User: Which surface of Thermus 50S ribosomal protein L7 does this antibody Fv cover?

Target: MAKHVPIRMCVACRKRRPKGELLRILLMPEGFRLDPTGKLPGRGAYVCPDNPECWTEKKLRRFAGARARALSEALVTLLGGTDGQNTHLPAG

Starting binder: VH: QVQLVQSGAEVKKPGASVKVSCKASGYTFTDYSIHWVRQAPGQGLEWMGRIHIRFNFIKYAPRLQDRVTMTRDTSTSTVYMELSSLRSEDTAVYYCARSQLKGFAYWGQGTTVTVSS VL: DVVMTQSPLSLPVTLGQPASISCKSSQSLVKSLGINKLNWFQQRPGQSPRRLIYEGSKRDSGVPDRFSGSGSGTDFTLKISRVEAEDVGVYYCMQTMGLTLTFGQGTRLEIK

Here is the predicted structure of the unmutated complex.
């Protein structure tokens, strides 16, 4: 590899991928915020933006707990193509 | 101003393929998905699929998924829809449209594709 | 697949009178936050479609206030309080609940 490429793991399927291929989820004390550009400050988690199985409540349960349904719905809304950027997931 | 400008009308024979372009301007191309919708003469609207520009994530309508391909070129802010193995029932006006969270969706002017023997 | 059913399919209306179009879905279109994933579109003769209503009841920018959307879950209605000549065209509902989108059959509004 000619240059450094950070690797991250999808929280749903645990597949390791280059960071730029993943959708960043910003961790917040009160919930999650989807960060499609990857530019927001703070600690992030990552999910596959190209695999709908990774957006299911069941696959997100370990990561998101009680918020898994809300996170699943936010991911489908963002990646399902009816909404623009800057989706914010409020705390549960 | 947001604009979606589509390529011109096409006439094709059955079995051929058609590739329609949709050039976007007036906004940040990678921030939104582009949808394709078609309308046969005298018929209603049929959603064909969408492409999420930033992630190159594509979902096709199940009825068309084996014949349709959507691609994008971020350097030219252009989306392409290719439909293969054309049949006479594919004669339609093909529209591209941008998704919108807080306003109105923007639609291209439409591209007429005619499939005839 | 979510099936969207509109009625009536043809709607002749006298100028200045109200019009009402029904759209029913085979599945609930409400998300956990109470948001209805239903849009209404207008297509005037010879033109591209134009979105009128999103999230079941919210008017798009530039849409006259004589257009209103209501309903929740599976039953939705588009109303025009006073039909004008420029309202002639076909009206479509569309669900945005999941990854695939589906339109209703369309309702043709005509001046009688």
């Amino acid at each position: 590899m000619a240059k450094h490429v950070p690797i991250r793991m999808c929280v749903a399927c645990r597949k390791r991928r280059p960071k730029g291929e993943l959708l960043r989820i910003l961790l917040m004390p009160e919930g999650f915020r989807l960060d499609p550009t990857g530019k927001l400050p703070g600690r992030g988690a990552y999910v596959c933006p190209d695999n709908p199985e990774c957006w299911t409540e069941k696959k997100l349960r370990r990561f998101a707990g009680a918020r898994a349904r809300a996170l699943s719905e936010a991911l489908v809304t963002l990646l399902g193509g009816t909404d623009g950027q800057n989706t914010h997931l409020p705390a549960g | 101003q947001v604009q979606l400008v589509q390529s011109g009308a096409e006439v094709k024979k059955p079995g051929a393929s058609v590739k329609v372009s949709c050039k976007a301007s007036g906004y940040t191309f990678t921030d939104y998905s582009i949808h394709w919708v078609r309308q046969a003469p005298g018929q209603g609207l049929e959603w064909m699929g969408r492409i999420h520009i930033r992630f190159n994530f594509i979902k096709y309508a199940p009825r068309l998924q084996d014949r349709v391909t959507m691609t994008r070129d971020t350097s030219t802010s252009t989306v392409y829809m290719e439909l293969s193995s054309l049949r006479s029932e594919d004669t339609a006006v093909y529209y591209c449209a941008r998704s919108q969270l807080k306003g109105f969706a923007y639609w291209g002017q439409g591209t007429t594709v005619t499939v005839s023997s | 697949d979510v099936v969207m059913t509109q009625s009536p399919l043809s709607l002749p209306v006298t100028l200045g009178q109200p019009a009402s179009i029904s759209c029913k879905s085979s599945q609930s279109l409400v998300k956990s936050l109470g948001i209805n994933k239903l849009n209404w579109f207008q297509q005037r003769p010879g033109q591209s479609p134009r979105r009128l209503i999103y999230e079941g009841s919210k008017r798009d920018s530039g849409v006259p206030d004589r257009f209103s959307g209501s309903g929740s879950g599976t039953d939705f209605t588009l109303k025009i309080s006073r039909v004008e000549a420029e309202d002639v065209g076909v009206y479509y509902c569309m669900q945005t609940m999941g990854l695939t989108l589906t339109f209703g059959q369309g309702t043709r509004l005509e001046i009688k």

Expert: It covers a largely hydrophobic patch around P52, W55 and L79, a helix face bearing E73, and the loop through G81 and T82. Structures and binding effects alike come from computed models of the complex, not measurements. H: and L: mark the binder's heavy and light chains, target residues have no prefix, and numbering is sequential along each chain.

User: H:F57 rests against D50, P52, W55 and L79. Is binding gained or reduced with H:F57M?

Expert: Reduced, by prediction. No reliable binding mode emerges. Flexible methionine may be a poor substitute for a flat ring against proline and tryptophan.

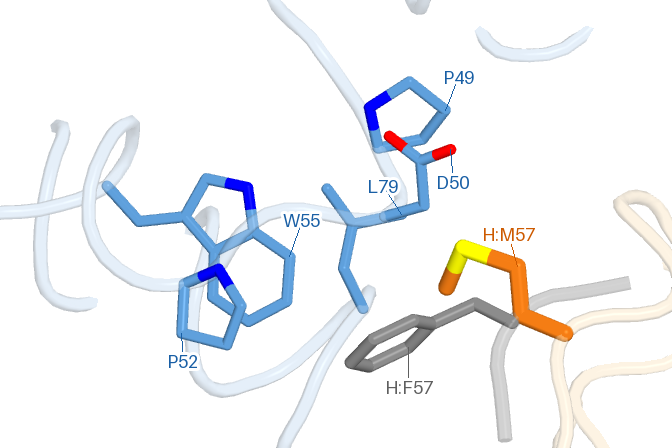
H:F57M near P52, W55 and L79, with the old side chain gray, the new one orange and target residues blue. Here and below, any dashes link polar atoms that lie close in one sampled model; the text counts only contacts that most of the models share.

User: If that ring becomes tyrosine, H:F57Y, which direction does binding move?

Expert: Downward, as predicted. The complex is uncertain, but the added hydroxyl may be costly to bury here.

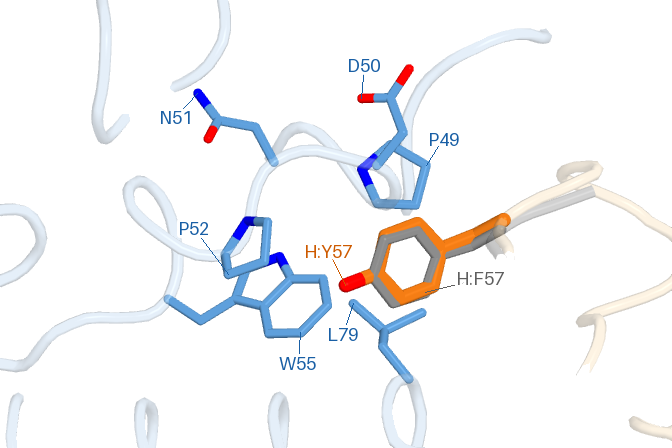
H:F57Y near D50, P52, W55 and L79.

User: L:S32 touches R69 and hydrogen-bonds to E73, while L:L99 lies against P52 and W55. Does L:S32R + L:L99H improve or worsen binding?

Expert: Worsens it, in the prediction, leaving no dependable contacts. Either crowding near the helix or polarity beside W55 could be responsible.

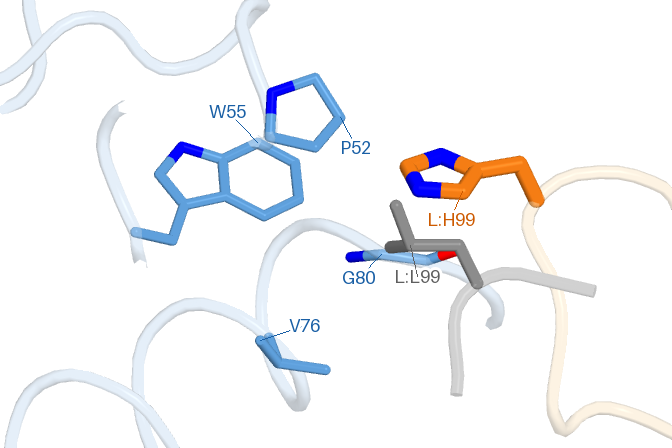
L:L99H near P52, W55 and V76.

User: Suppose that leucine on P52 and W55 changes alone, as L:L99I. What happens?

Expert: Binding is expected to weaken. The fit is unresolved, but isoleucine is similarly hydrophobic, so side-chain shape probably matters.

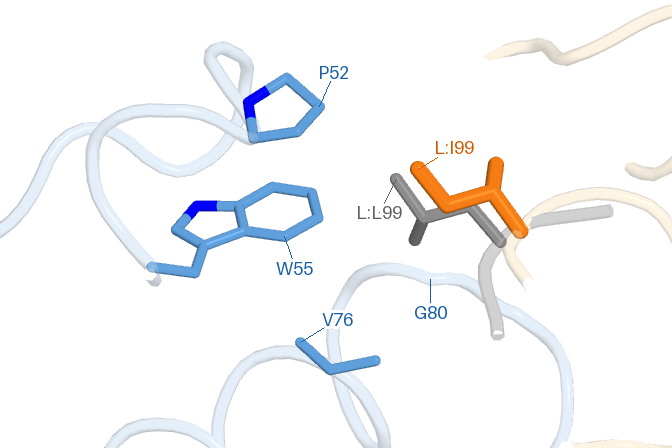
L:L99I near P52, W55 and V76.

User: H:Q100 grazes T82, and L:K31 leans on E73. Is binding gained or reduced with H:Q100E + L:K31S?

Expert: Reduced, as modelled, with no trustworthy placement. Both mutations make the binder more negative, perhaps unhelpfully near E73 and D83, but their effects cannot be separated.

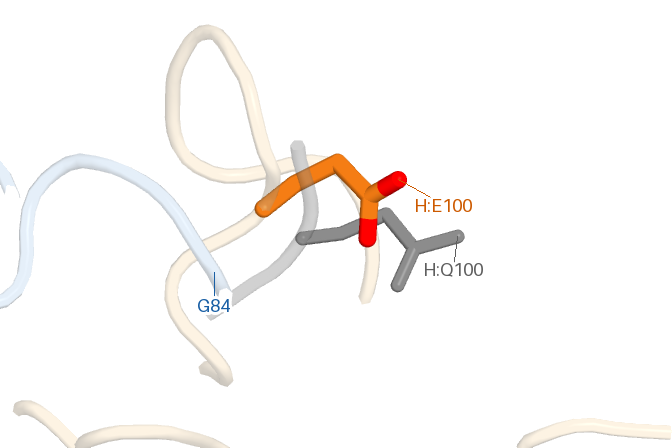
H:Q100E near G84.

User: H:F57 covers the hydrophobic patch, and H:S99 hydrogen-bonds to the G81 backbone. Where does binding move if the parent sequence acquires H:F57I + H:S99G?

Expert: Downward, the prediction suggests. New contacts are unclear, though losing either the ring or the bonding hydroxyl could explain it.

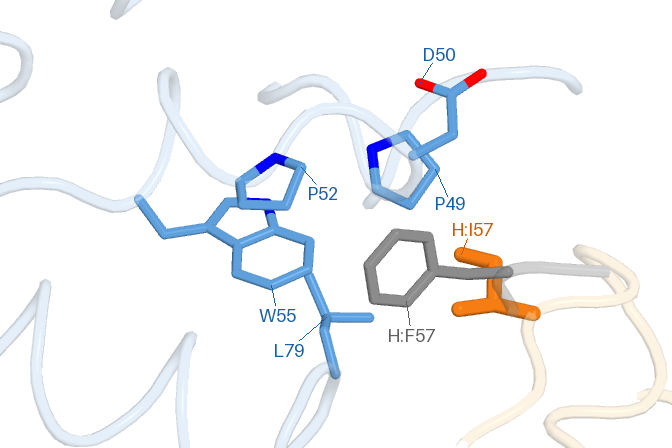
H:F57I near P52, W55 and L79.

User: H:R54 only brushes P36 and T37. Can you tell me whether H:R54L improves or worsens binding?

Expert: It worsens predicted binding. The binder finds no convincing position, which those marginal contacts do not explain.

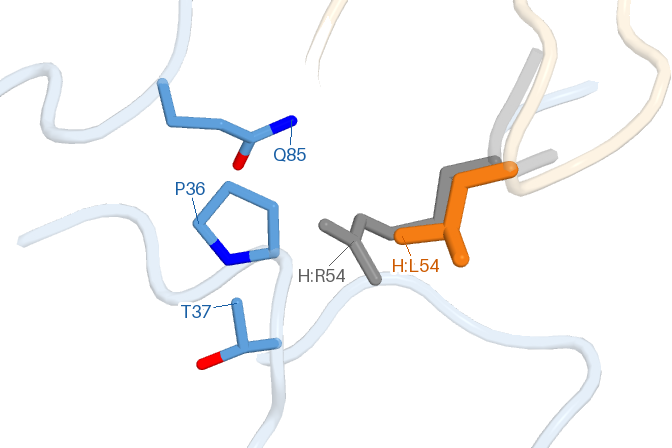
H:R54L overlaid on the parent's pose, near P36, T37 and Q85.

User: H:R50 hydrogen-bonds to the L79 and G80 backbone, and H:F55 nestles against L23, P49 and L79. What happens with H:R50Q + H:F55L?

Expert: Modelled binding weakens, and the arrangement is uncertain. Glutamine may not reach the backbone, and leucine may fill less space than the ring.

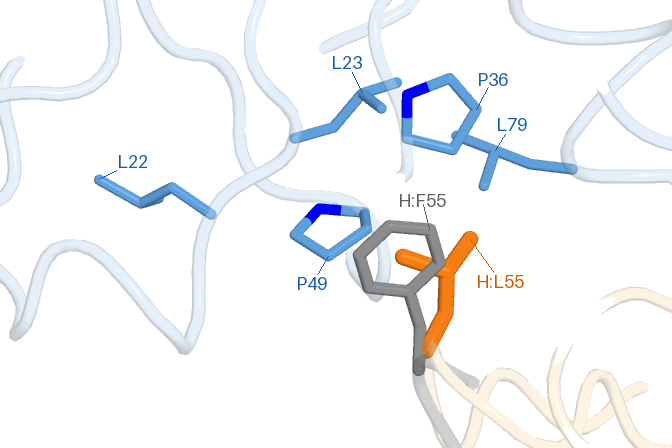
H:F55L overlaid on the parent's pose, near L23, P49 and L79.

User: L:L99 meets P52 and W55, and L:L101 meets T82. Is binding gained or reduced with L:L99Q + L:L101H?

Expert: Reduced, by prediction, without a reliable structure. Polar glutamine plausibly suits the hydrophobic patch poorly, though this mutant does not isolate it.

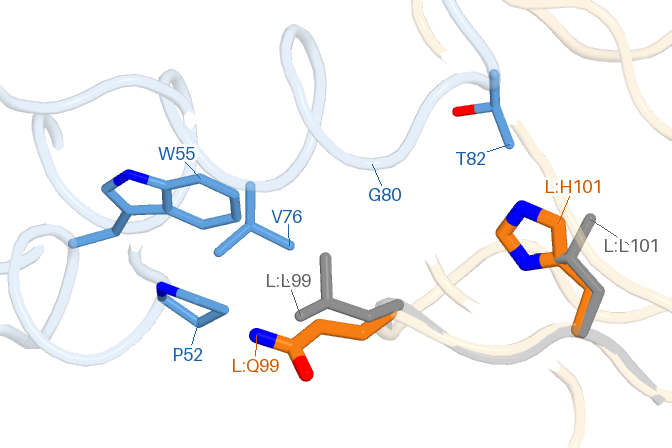
L:L99Q + L:L101H overlaid on the parent's pose, near P52, W55 and T82.

User: Which way does binding move with L:S32R alone, replacing the serine bonded to E73?

Expert: Downward, as computed, so this mutation hurts even without L:L99H. Its placement is unclear, but arginine removes the hydroxyl and may repel R69.

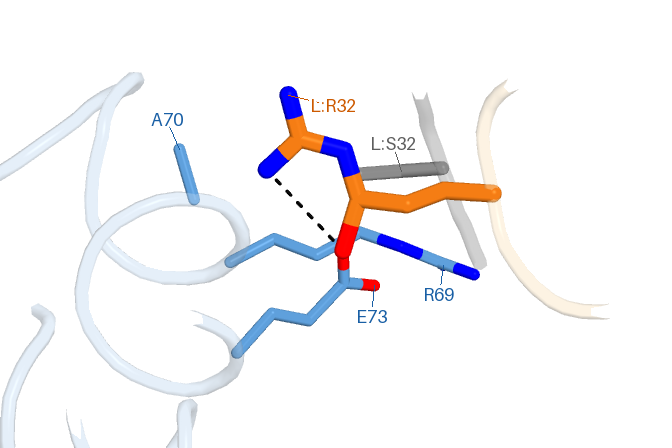
L:S32R near R69, A70 and E73.

User: L:K31, in CDR-L1, lies against E73. Does L:K31T improve or worsen binding?

Expert: It improves predicted binding greatly, and this mutant becomes the parent sequence. Threonine still contacts E73, while L:L33 gains A70 and P90, and L:L99 gains V76. A compact side chain may let the light chain settle closer to the helix. Serine here comes paired with H:Q100E, so that mutant cannot show whether shortness suffices.

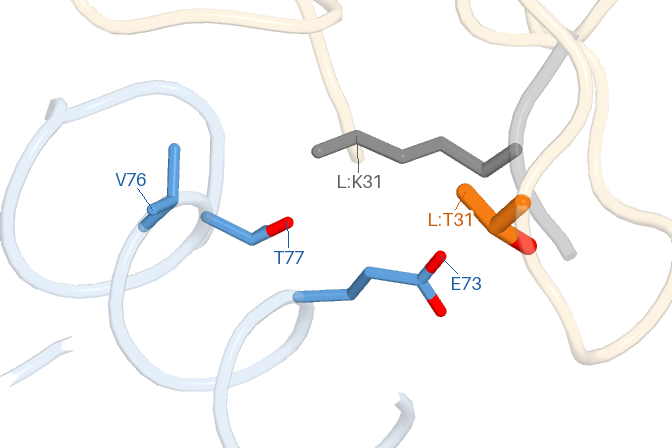
L:K31T near E73, V76 and T77.

User: H:H52 touches L79, and H:F57 spans D50, P52, W55 and L79. Suppose the new parent sequence takes H:H52L + H:F57G. What happens?

Expert: Binding is expected to weaken. Leucine keeps L79, but glycine holds no lasting contact, and the binder shifts. Hydrogen bonds form to the backbone of L78, L79 and G81, while H:Y32 loses G84 and L:L33 loses A70 and P90. The missing ring is a plausible cause.

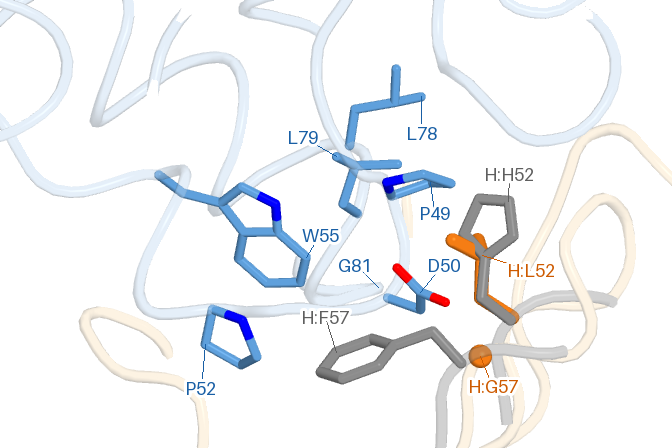
H:H52L + H:F57G near P52, W55 and L79.

User: H:F55 now contacts L23, P36, P49 and L79, and H:K102 bonds to T82 backbone to backbone. Is binding gained or reduced with H:F55M + H:K102R?

Expert: Sharply reduced, in the prediction, with no credible bound arrangement. I suspect the lost aromatic packing, although the bulkier arginine could contribute.

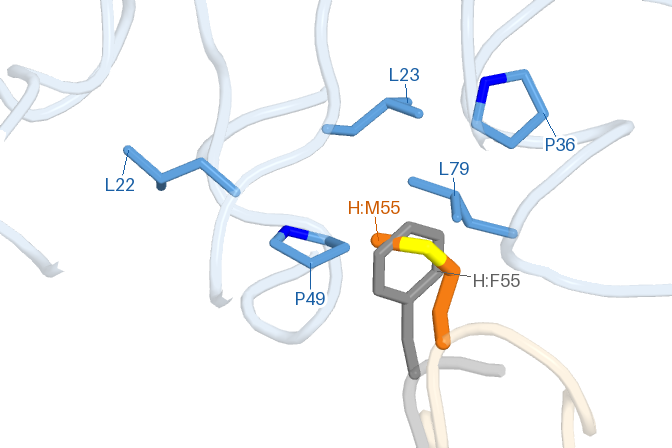
H:F55M near L23, P36, P49 and L79.

User: H:R54 skims P36 and T37, and H:F57 sits on the hydrophobic patch. Which direction does H:R54P + H:F57Y take binding?

Expert: Far downward, as modelled. Proline makes no consistent contact, and tyrosine keeps D50, P52 and W55 but not L79. Despite gains at L78 and G81, H:F55 loses P36, H:Y32 loses G84 and L:L33 loses A70. Proline may distort CDR-H2, compounding a tyrosine already unfavorable alone.

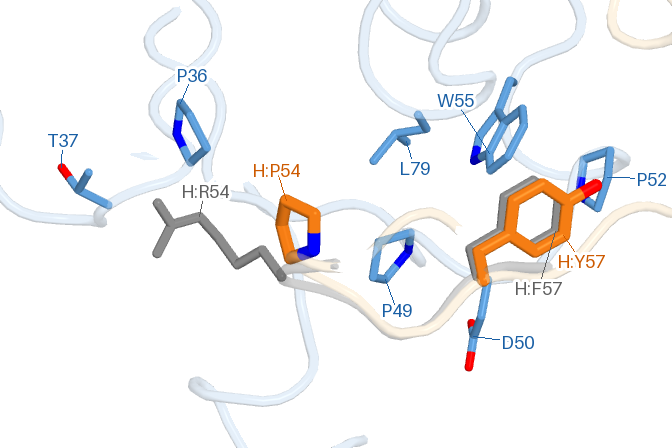
H:R54P + H:F57Y near P36, T37, P52 and W55.

User: H:S33 sits against G81. Does H:S33T improve or worsen binding?

Expert: Neither; the prediction looks neutral. Threonine keeps that contact, suggesting room for a methyl group. The parent sequence retains serine.

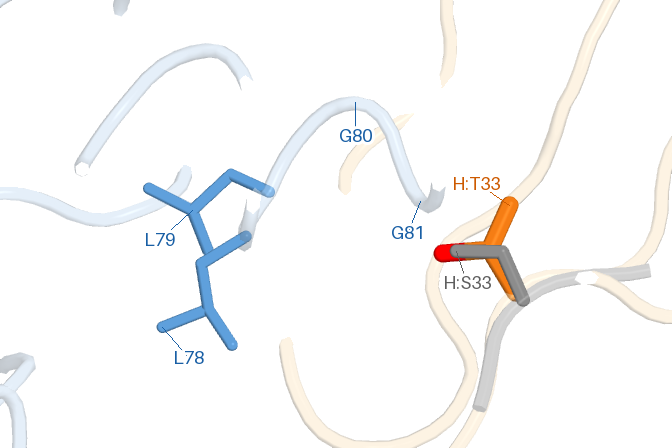
H:S33T near L79, G80 and G81.

User: H:D31 touches Q85, and L:L99 fits against P52, W55 and V76. Suppose H:D31L + L:L99F is introduced. What happens?

Expert: Predicted binding weakens greatly, and no dependable complex emerges. Phenylalanine may be too bulky for leucine's niche, though losing the aspartate beside polar Q85 could also matter.

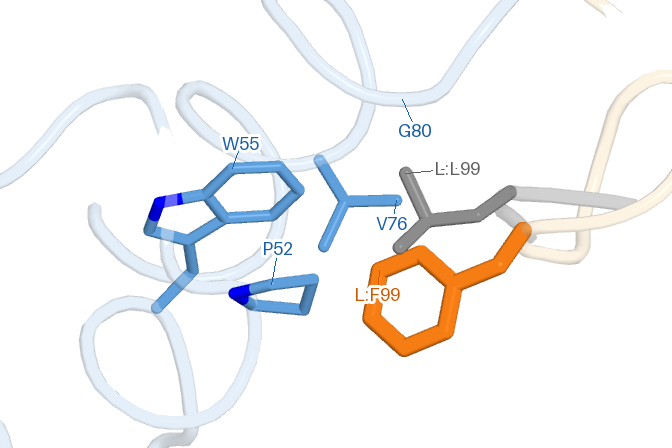
L:L99F near P52, W55 and V76.

User: H:Y32 rests on G84. Is binding gained or reduced with H:Y32L?

Expert: Neither; little change is predicted. Leucine also reaches G84, so the ring seems dispensable, but the mutation is not carried forward.

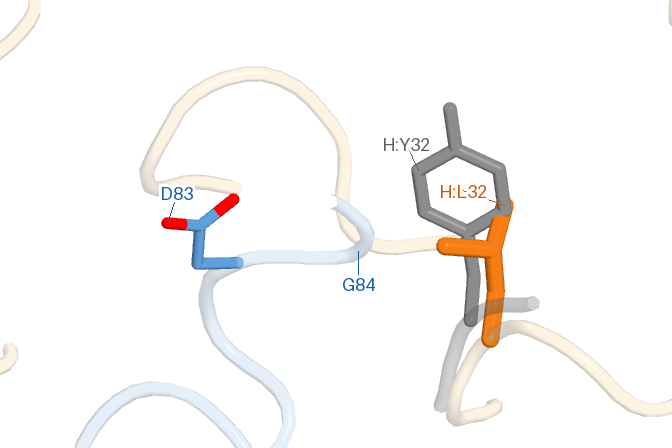
H:Y32L near D83 and G84.

User: H:K102 shares a backbone hydrogen bond with T82, which L:L101 now only grazes. Where does binding move with H:K102G + L:L101H?

Expert: Upward, as computed, and this mutant becomes the parent sequence. Glycine keeps the bond, which needs no side chain, and histidine lightly brushes G80 and T82. These contacts hardly explain the gain. Removing lysine may give the target's loop room, but neither mutation can be credited alone.

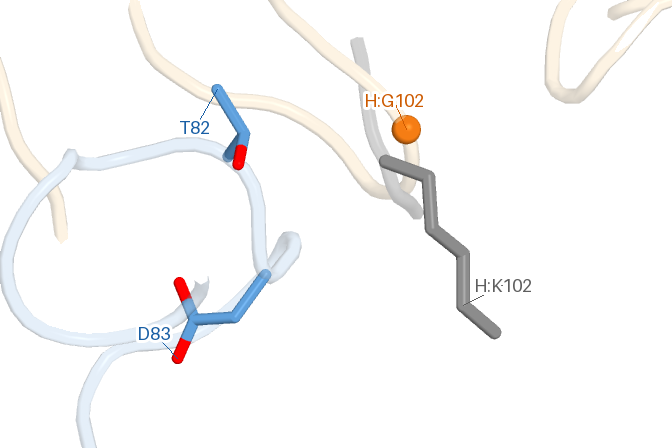
H:K102G near T82 and D83.

User: Which design ranks highest overall?

Expert: The one carrying L:K31T + H:K102G + L:L101H, predicted to bind far better than the start. Its confidently modelled interface includes hydrogen bonds from H:D31, H:S33 and H:H52 to N86, and from L:K37 to T77.

Final binder: VH: QVQLVQSGAEVKKPGASVKVSCKASGYTFTDYSIHWVRQAPGQGLEWMGRIHIRFNFIKYAPRLQDRVTMTRDTSTSTVYMELSSLRSEDTAVYYCARSQLGGFAYWGQGTTVTVSS VL: DVVMTQSPLSLPVTLGQPASISCKSSQSLVTSLGINKLNWFQQRPGQSPRRLIYEGSKRDSGVPDRFSGSGSGTDFTLKISRVEAEDVGVYYCMQTMGLTHTFGQGTRLEIK

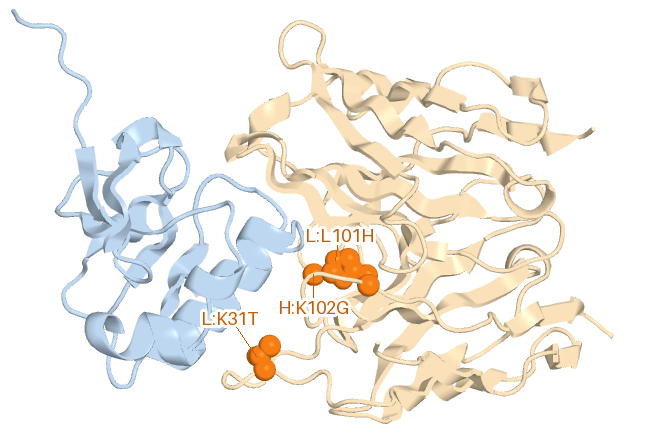
The whole final complex, with the target pale blue, the binder pale orange and side chains that differ from the start as orange spheres.

User: What does this target want from a binder?

Expert: The predictions favor closely fitted hydrophobic side chains on the patch: phenylalanine at H:55 against L23, P49 and L79, and phenylalanine at H:57 with leucine at L:99 against P52 and W55. Every mutant altering one of these ranks lower, even with conservative replacements.

Beside E73, they favor small hydroxyl-bearing residues, threonine at L:31 and serine at L:32. From G80 to T82, they favor hydrogen bonds to the target's backbone, supplied by H:R50, H:H35 and the main chain of H:102, where glycine does well together with histidine at L:101. H:32 and H:33 tolerate modest change.

They argue against reshaping or adding polarity to the hydrophobic contacts, placing arginine at L:32, and replacing H:R54 merely because its contacts look slight.